# Nanobody design against a Trinickia tetratricopeptide repeat protein

Target sequence: MPHELAAAWQSMQKNDLKSAQGSLDRALAADPNNSEAFMLRQDLMSREQNRDDALIAARGCAAQHQWRCAWHNAGKALAIDSSSAEAKAMVQRSIVGSGAMDLPAGPGPDMPDGPVMPPGYH

Starting nanobody, numbered sequentially rather than by an antibody scheme: QVQLQESGGGLVQPGGSLRLSCAASGSISGILATGWYRQPPGKQREWVATIFDWGDTNYADSVKGRFAISRDNAKNTVYLQMNDLKPEDTAVYYCNAMGDEDISWGQGTQVTVSS

Predicted structure:
């Protein structure tokens, strides 16, 4: 099934592992001995393991309310697998938990010392 | 590092509309969320809206139903459509980009709602 293998390759280039899995499943159902499909599935399984490892780290950080750590690791998981619902939920949860959406405004006219943001913000 | 440039601010009458743009360049592949904030005259900066990389959005209660955040991936630009503008919306509007390691800020664009 050259079309299904091409679709799987394209999904993997977009880091869409859910779609890649679906295309590979269809390719292997049609031709169980396709060597290229087996090679692509091994790559997919490796990427899925790396995504799962990042999600395990993110969950560990979140359990300890270490939201910056959870944010970082969930972001890594999402970069590996753009289709991961768990990674998306953890990114949102950890950004909210970190308080980043509540970053204080710079001082008004009466505030000493100027902006509350670090000097390197540009 | 991500560089952000806001545009689209200006003077508008109450009830009018403006669309702000936040164009991103540089190391943009790591952006997880883009937000809009505003600093009214003499007040602290406050959150307005956020769009996540996968498209989910959140809004402050004060702007729900009047403002809409959106993204054009081809242009690496996030927009804030502001409708039914009120004098209390007068502020410098800033965008930020939240990556997995840091937050980058734009320099701001002035919005003035006045008769």
């Amino acid at each position: 099934m050259p079309h299904e293998l091409a679709a799987a390759w394209q999904s993997m280039q977009k880091n869409d592992l859910k779609s890649a899995q679906g295309s590979l499943d269809r390719a292997l159902a049609a031709d169980p001995n396709n060597s290229e499909a087996f090679m692509l599935r091994q790559d997919l399984m490796s990427r899925e393991q790396n995504r799962d490892d990042a999600l395990i780290a993110a969950r560990g950080c979140a359990a300890q309310h270490q939201w910056r750590c959870a944010w970082h690791n969930a972001g890594k998981a999402l970069a590996i697998d753009s289709s991961s619902a768990e990674a998306k939920a953890m990114v949102q949860r950890s950004i909210v938990g970190s308080g980043a959406m509540d970053l204080p405004a710079g001082p008004g006219p009466d505030m000493p010392d100027g902006p509350v943001m670090p000097p390197g913000y540009h | 590092q991500v560089q952000l440039q806001e545009s689209g601010g200006g003077l508008v009458q109450p009830g009018g509309s403006l669309r702000l743009s936040c164009a991103a360049s540089g190391s943009i592949s790591g952006i997880l969320a883009t937000g809009w904030y505003r600093q009214p005259p003499g007040k602290q900066r406050e959150w307005v809206a956020t769009i996540f990389d996968w498209g989910d959005t959140n809004y402050a209660d004060s702007v729900k139903g009047r403002f809409a955040i959106s993204r054009d991936n081809a242009k690496n630009t996030v927009y804030l459509q502001m409708n039914d503008l009120k004098p209390e919306d007068t502020a410098v509007y800033y965008c930020n980009a939240m990556g997995d390691e840091d937050i980058s800020w734009g320099q701001g664009t002035q919005v003035t709602v006045s008769s």

All structures and binding outcomes are computed predictions, not measurements.

## 1. Leu32Asn

Binder Leu32, in CDR1, packs against target Gly75 and Val91. Swapping it for asparagine is predicted to improve binding greatly, and the design becomes the baseline. Asn32 keeps Val91 and hydrogen bonds to target Trp71. That bond may help, though the binder also shifts, gaining and losing contacts elsewhere.

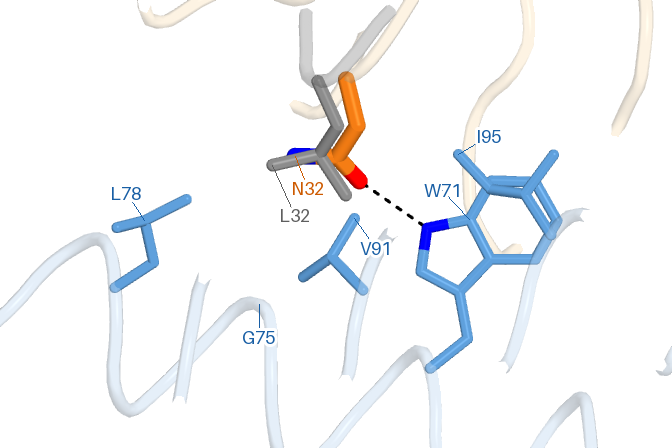
Leu32Asn near target Trp71, Gly75 and Val91, with the old side chain gray, the new one orange and target residues blue. Each close-up shows one of several predicted models, with close polar atoms joined by dashes; some don't hold up in repeat predictions, and the text doesn't count them.

## 2. Asp53Ser, Asp100Tyr

In CDR2, Asp53 grazes target Leu78; in CDR3, Asp100 contacts target Trp71 and hydrogen bonds to His72. The pair is favored by the calculation and carried forward. Ser53 remains peripheral, while Tyr100 retains both partners and reaches Gly75 and Lys76 as the binder shifts. The ring's wider coverage of this helix is a plausible cause, although neither swap is isolated.

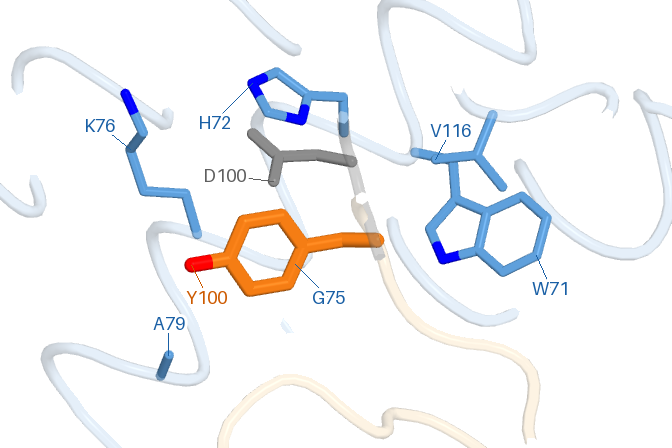
Asp100Tyr beside target Trp71, His72, Gly75 and Lys76.

## 3. Trp54Asp, Tyr100Thr, Asp102Ile

Trp54, in CDR2, covers target Leu78, Lys88, Val91 and Gln92. Tyr100 lies along the Trp71 helix, and CDR3 Asp102 brushes target Met117. The design is predicted to bind far worse. In a different pose, Asp54 contacts Ser82 and forms a salt bridge with Lys88, Thr100 keeps only Gly75 and Lys76, and Ile102 finds no steady partner. The salt bridge probably cannot replace the packing of two aromatic rings.

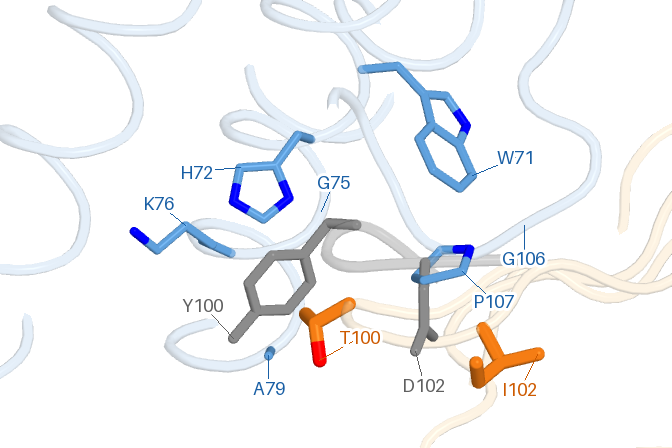
Tyr100Thr and Asp102Ile, with target Trp71, His72, Gly75 and Lys76.

## 4. Ser29Asp, Glu101His

CDR1 Ser29 has no steady target contact, and CDR3 Glu101 only skims target His72, Val116 and Met117. These swaps are expected to hurt. Asp29 is likewise unengaged and His101 remains marginal, so the contacts do not explain the loss.

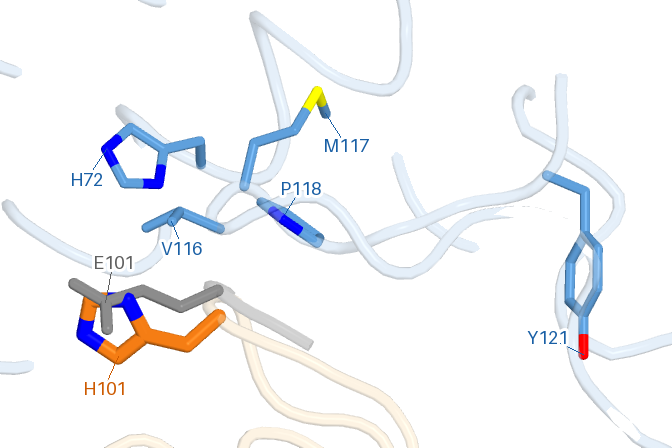
Glu101His near target His72, Val116, Met117 and Pro118.

## 5. Tyr100Asn, Glu101Phe

Tyr100 spans target Trp71, His72, Gly75 and Lys76, while Glu101 sits at the interface's edge. The calculation strongly disfavors this pair. Phe101 packs against His72, but Asn100 retains only Gly75, and binder Ile103 leaves Trp71 as the pose shifts. Reduced coverage of the helix likely outweighs the added ring.

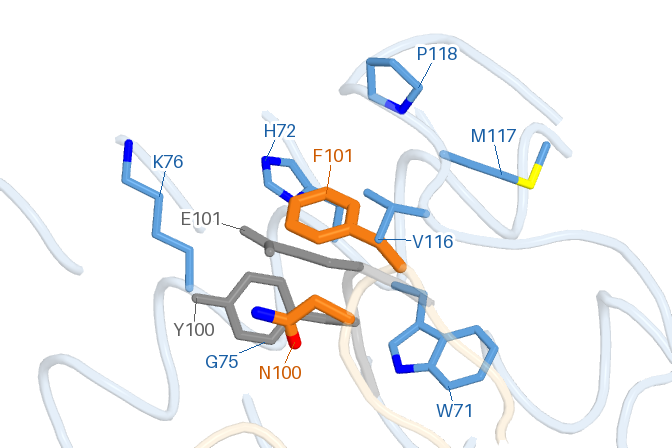
Tyr100Asn and Glu101Phe beside target Trp71, His72, Gly75 and Lys76.

## 6. Asp56Glu, Tyr100Leu, Glu101Tyr

CDR2 Asp56 has no steady partner, Tyr100 covers the target's Trp71 helix, and Glu101 lightly touches its His72. Together the swaps are predicted to be highly damaging. Glu56 hydrogen bonds to target Gln92, and Tyr101 gains His72 packing and a backbone hydrogen bond with Arg68. However, Leu100 holds only His72 and Gly75, and binder Ile103 loses Trp71. The new bonds apparently do not compensate.

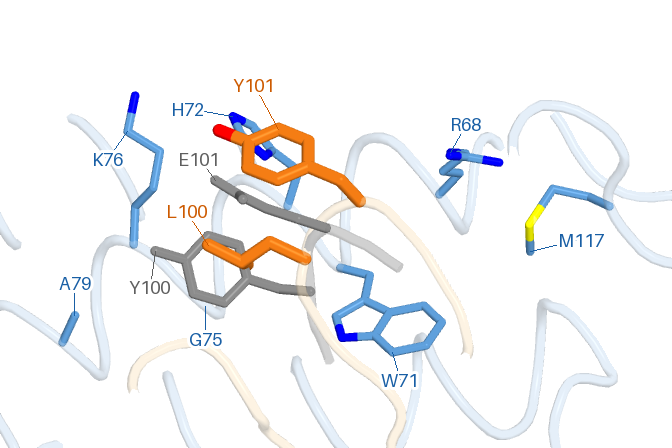
Tyr100Leu and Glu101Tyr near target Arg68, Trp71, His72 and Gly75.

## 7. Phe52Leu, Ser53Phe, Tyr100His

In CDR2, Phe52 rests on target Gln92 and Ser53 grazes Leu78; Tyr100 lies against the Trp71 helix. The combination is predicted to impair binding severely. The model finds no reliable placement for the binder, so no particular contact or swap can be blamed.

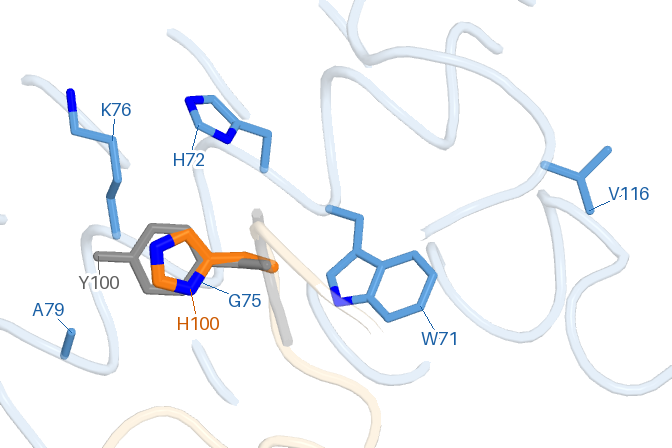
Tyr100His with target Trp71, His72, Gly75 and Lys76.

## 8. Met98His

CDR3 Met98 packs against target Trp71 and Met101. Histidine here is predicted to bind worse. His98 keeps only Trp71, and the binder shifts: its Tyr37 and Asn58 gain hydrogen bonds, but Trp54 leaves target Gln92. In this setting, the ring may give up methionine's flexible packing without finding a polar partner.

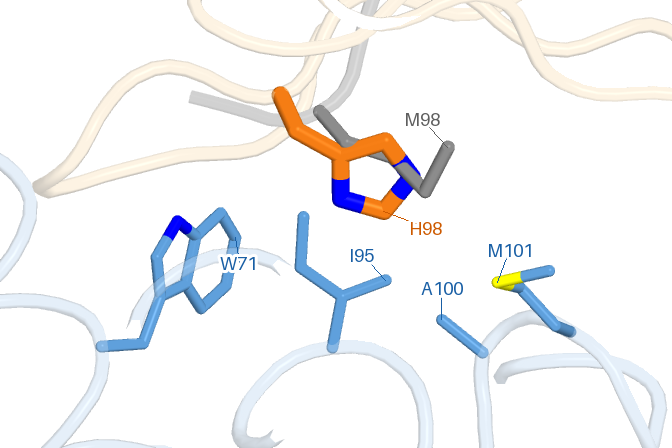
Met98His near target Trp71, Ile95 and Met101.

## 9. Asn32Leu, Asn58Gln, Tyr100Ile

Asn32 bonds to target Trp71 and touches Val91, CDR2 Asn58 skims Gln92, and Tyr100 covers the Trp71 helix. This set is predicted to be advantageous and becomes the baseline. Leu32 regains Gly75, Gln58 stays marginal, and Ile100 packs on His72, Gly75 and Lys76. With a shift in pose, binder Gly99 makes a backbone hydrogen bond with Trp71, and Met98 trades target Met101 for Ile95. Position 100 thus need not be aromatic, and the reversal of trial 1 suggests that the preference at 32 depends on its surroundings.

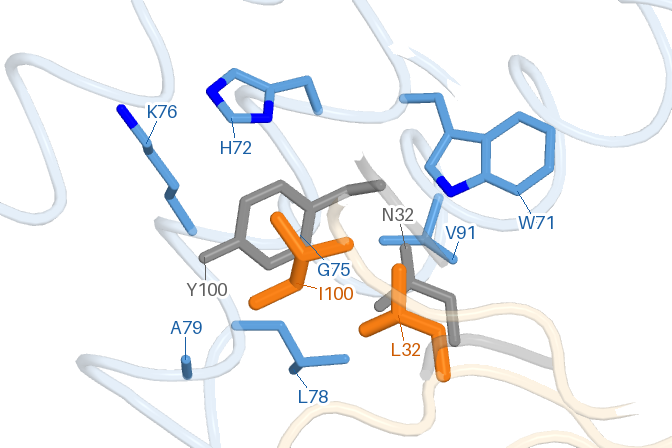
Tyr100Ile and Asn32Leu among target Trp71, His72, Gly75, Lys76 and Val91.

## 10. Leu32Trp, Trp54Pro

Leu32 sits against target Gly75 and Val91, and Trp54 against Leu78, Lys88, Val91 and Gln92. The swaps are expected to hurt greatly. No credible pose emerges. Tryptophan may be too bulky at 32, while proline removes a broad packing surface and restricts the CDR2 backbone.

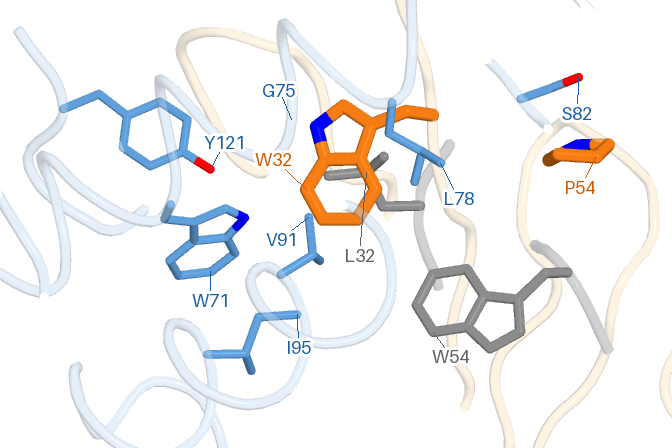
Leu32Trp and Trp54Pro near target Gly75, Leu78 and Val91.

## 11. Phe52Glu, Ile100Val, Asp102Leu

Phe52 contacts target Gln92, Ile100 contacts His72, Gly75 and Lys76, and Asp102 has no steady partner. Predicted binding is much worse. Leu102 reaches target Gly114 and Pro115, but Glu52 only brushes Gln92, which Trp54 also loses as the binder shifts. Val100 makes a backbone bond with His72 yet packs only on Gly75. Thinner packing on both target helices is a likely cause.

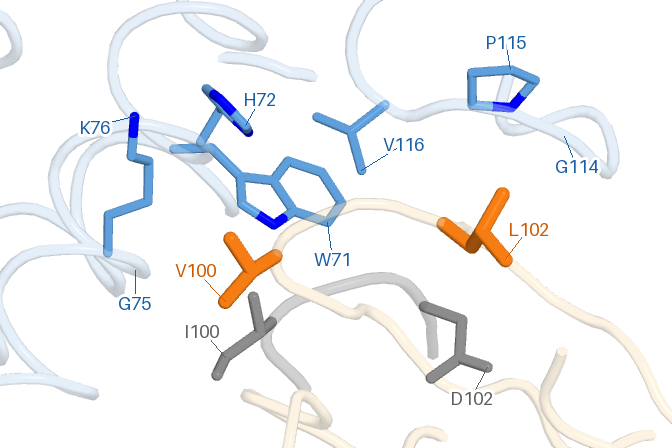
Ile100Val and Asp102Leu, with target His72, Gly75, Lys76, Gly114 and Pro115.

## 12. Leu32Ile

Leu32 touches both Gly75 and Val91 of the target. Its isomer is strongly disfavored by the calculation. Ile32 keeps Val91 but loses Gly75. Branching next to the backbone may fit poorly here, since leucine and asparagine, each part of a favored design, both branch one carbon farther out.

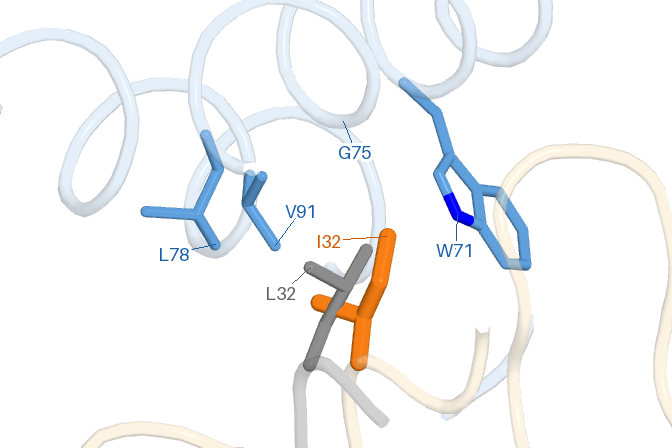
Leu32Ile beside target Trp71, Gly75, Leu78 and Val91.

## 13. Phe52Asp, Met98Val, Ile100Lys

Phe52 packs on target Gln92, Met98 on Trp71, Ile95 and Ala100, and Ile100 on His72, Gly75 and Lys76. The three swaps are predicted to be very damaging. The resulting pose is too uncertain to interpret, but shortening one nonpolar side chain and replacing two with charges plausibly undermines packing.

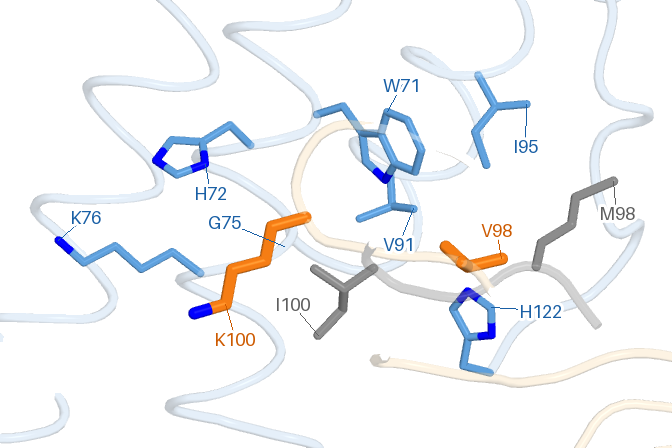
Ile100Lys and Met98Val near target Trp71, His72, Lys76 and Ile95.

## 14. Ala33Leu, Asp102Tyr, Ile103Met

CDR1 Ala33 grazes target Ile95, Asp102 is unengaged, and CDR3 Ile103 packs on target Trp71. The design is predicted to bind far worse. As the binder shifts, Leu33 gains Ile95 while Met98 loses it. Met103 exchanges Trp71 for Val116, and Tyr102 merely skims that target loop. The added bulk seems to displace useful contacts.

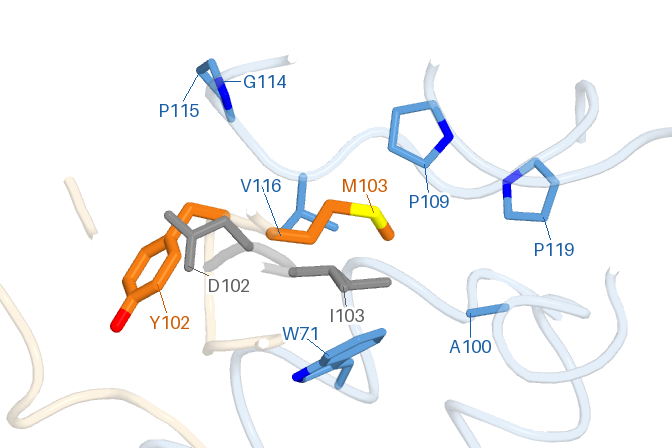
Ile103Met and Asp102Tyr, with target Trp71, Gly114, Pro115 and Val116.

## 15. Met98Trp, Ile100Gly

Met98 contacts target Trp71, Ile95 and Ala100, while Ile100 covers His72, Gly75 and Lys76. This pair is predicted to impair binding. Trp98 keeps Trp71 and Ile95, and in a shifted pose Gly100 and Glu101 make backbone hydrogen bonds with target Trp71 and Arg68, respectively. These probably do not offset the missing side chain at 100.

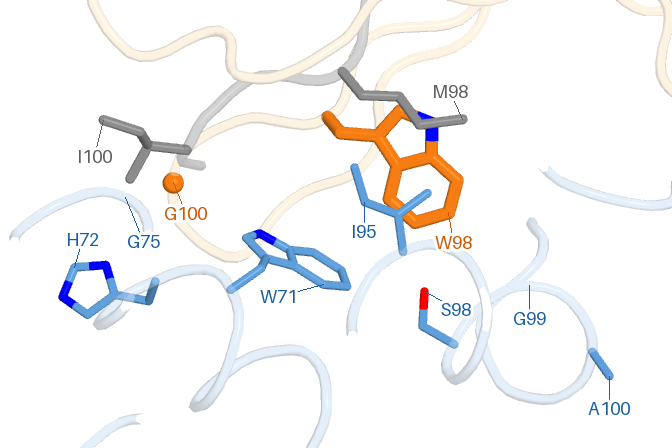
Met98Trp and Ile100Gly near target Trp71, His72, Gly75 and Ile95.

## 16. Met98His, Gly99Thr, Asp102Gly

Met98 lies against target Trp71, Ile95 and Ala100, Gly99 bonds to Trp71 through the backbone, and Asp102 lacks a steady partner. These swaps are expected to help and are retained. His98 keeps Trp71 and Ile95 and both packs on and hydrogen bonds to target Tyr121. Thr99 preserves the backbone bond, and Gly102 grazes Arg68. The binder shifts, and Ile100 adds a backbone bond with His72. Histidine may now suit 98 because it has the polar partner missing in trial 8, though no swap is isolated.

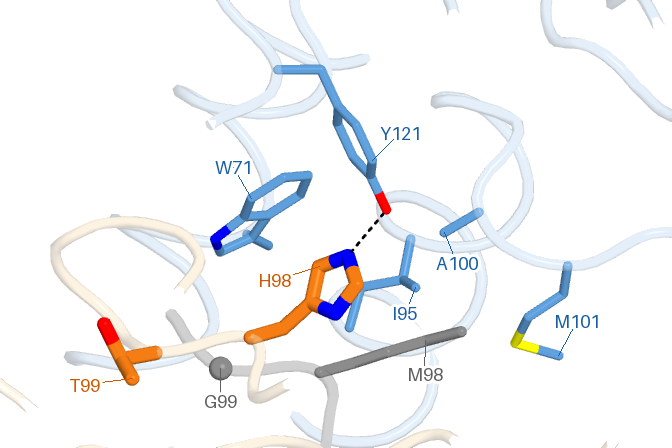
Met98His and Gly99Thr beside target Trp71, Ile95 and Tyr121.

## Final design and target preferences

The trial 16 design is the best overall and is predicted to bind far better than the start, with a confidently modeled interface. It carries Asp53Ser, Asn58Gln, Met98His, Gly99Thr, Asp100Ile and Asp102Gly, with Leu32 restored.

Final sequence: QVQLQESGGGLVQPGGSLRLSCAASGSISGILATGWYRQPPGKQREWVATIFSWGDTQYADSVKGRFAISRDNAKNTVYLQMNDLKPEDTAVYYCNAHTIEGISWGQGTQVTVSS

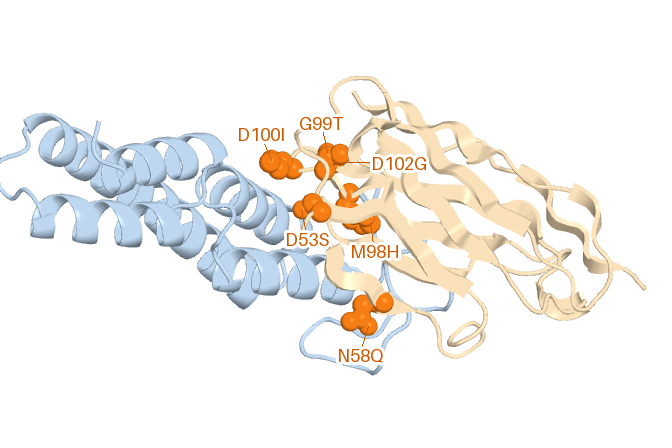
The final complex, with the target pale blue, the binder pale orange and side chains that differ from the start as orange spheres.

The predictions favor a binder whose CDR3 covers the target's Trp71 helix. Binder position 100 does best with a side chain that packs on His72, Gly75 and Lys76 together, as isoleucine and tyrosine do. Ile103 and the backbone at 99 engage Trp71, as does position 98, where histidine is favored in the design that lets it reach Tyr121.

Beside target Val91, position 32 suits leucine or asparagine, depending on context. Every favored design keeps aromatic Phe52 and Trp54 against the surface formed by target Leu78, Lys88, Val91 and Gln92. Framework Tyr37, Arg45, Trp47 and Trp105 hold the target's loops around Met101 and Pro115, though they were never varied.

The calculations argue against isoleucine at 32 and, less directly because the swaps came in groups, against losing the rings at 52 and 54 or adding bulk at 101 and 102. Extra hydrogen bonds or a salt bridge are not predicted to make up for lost packing on the helices.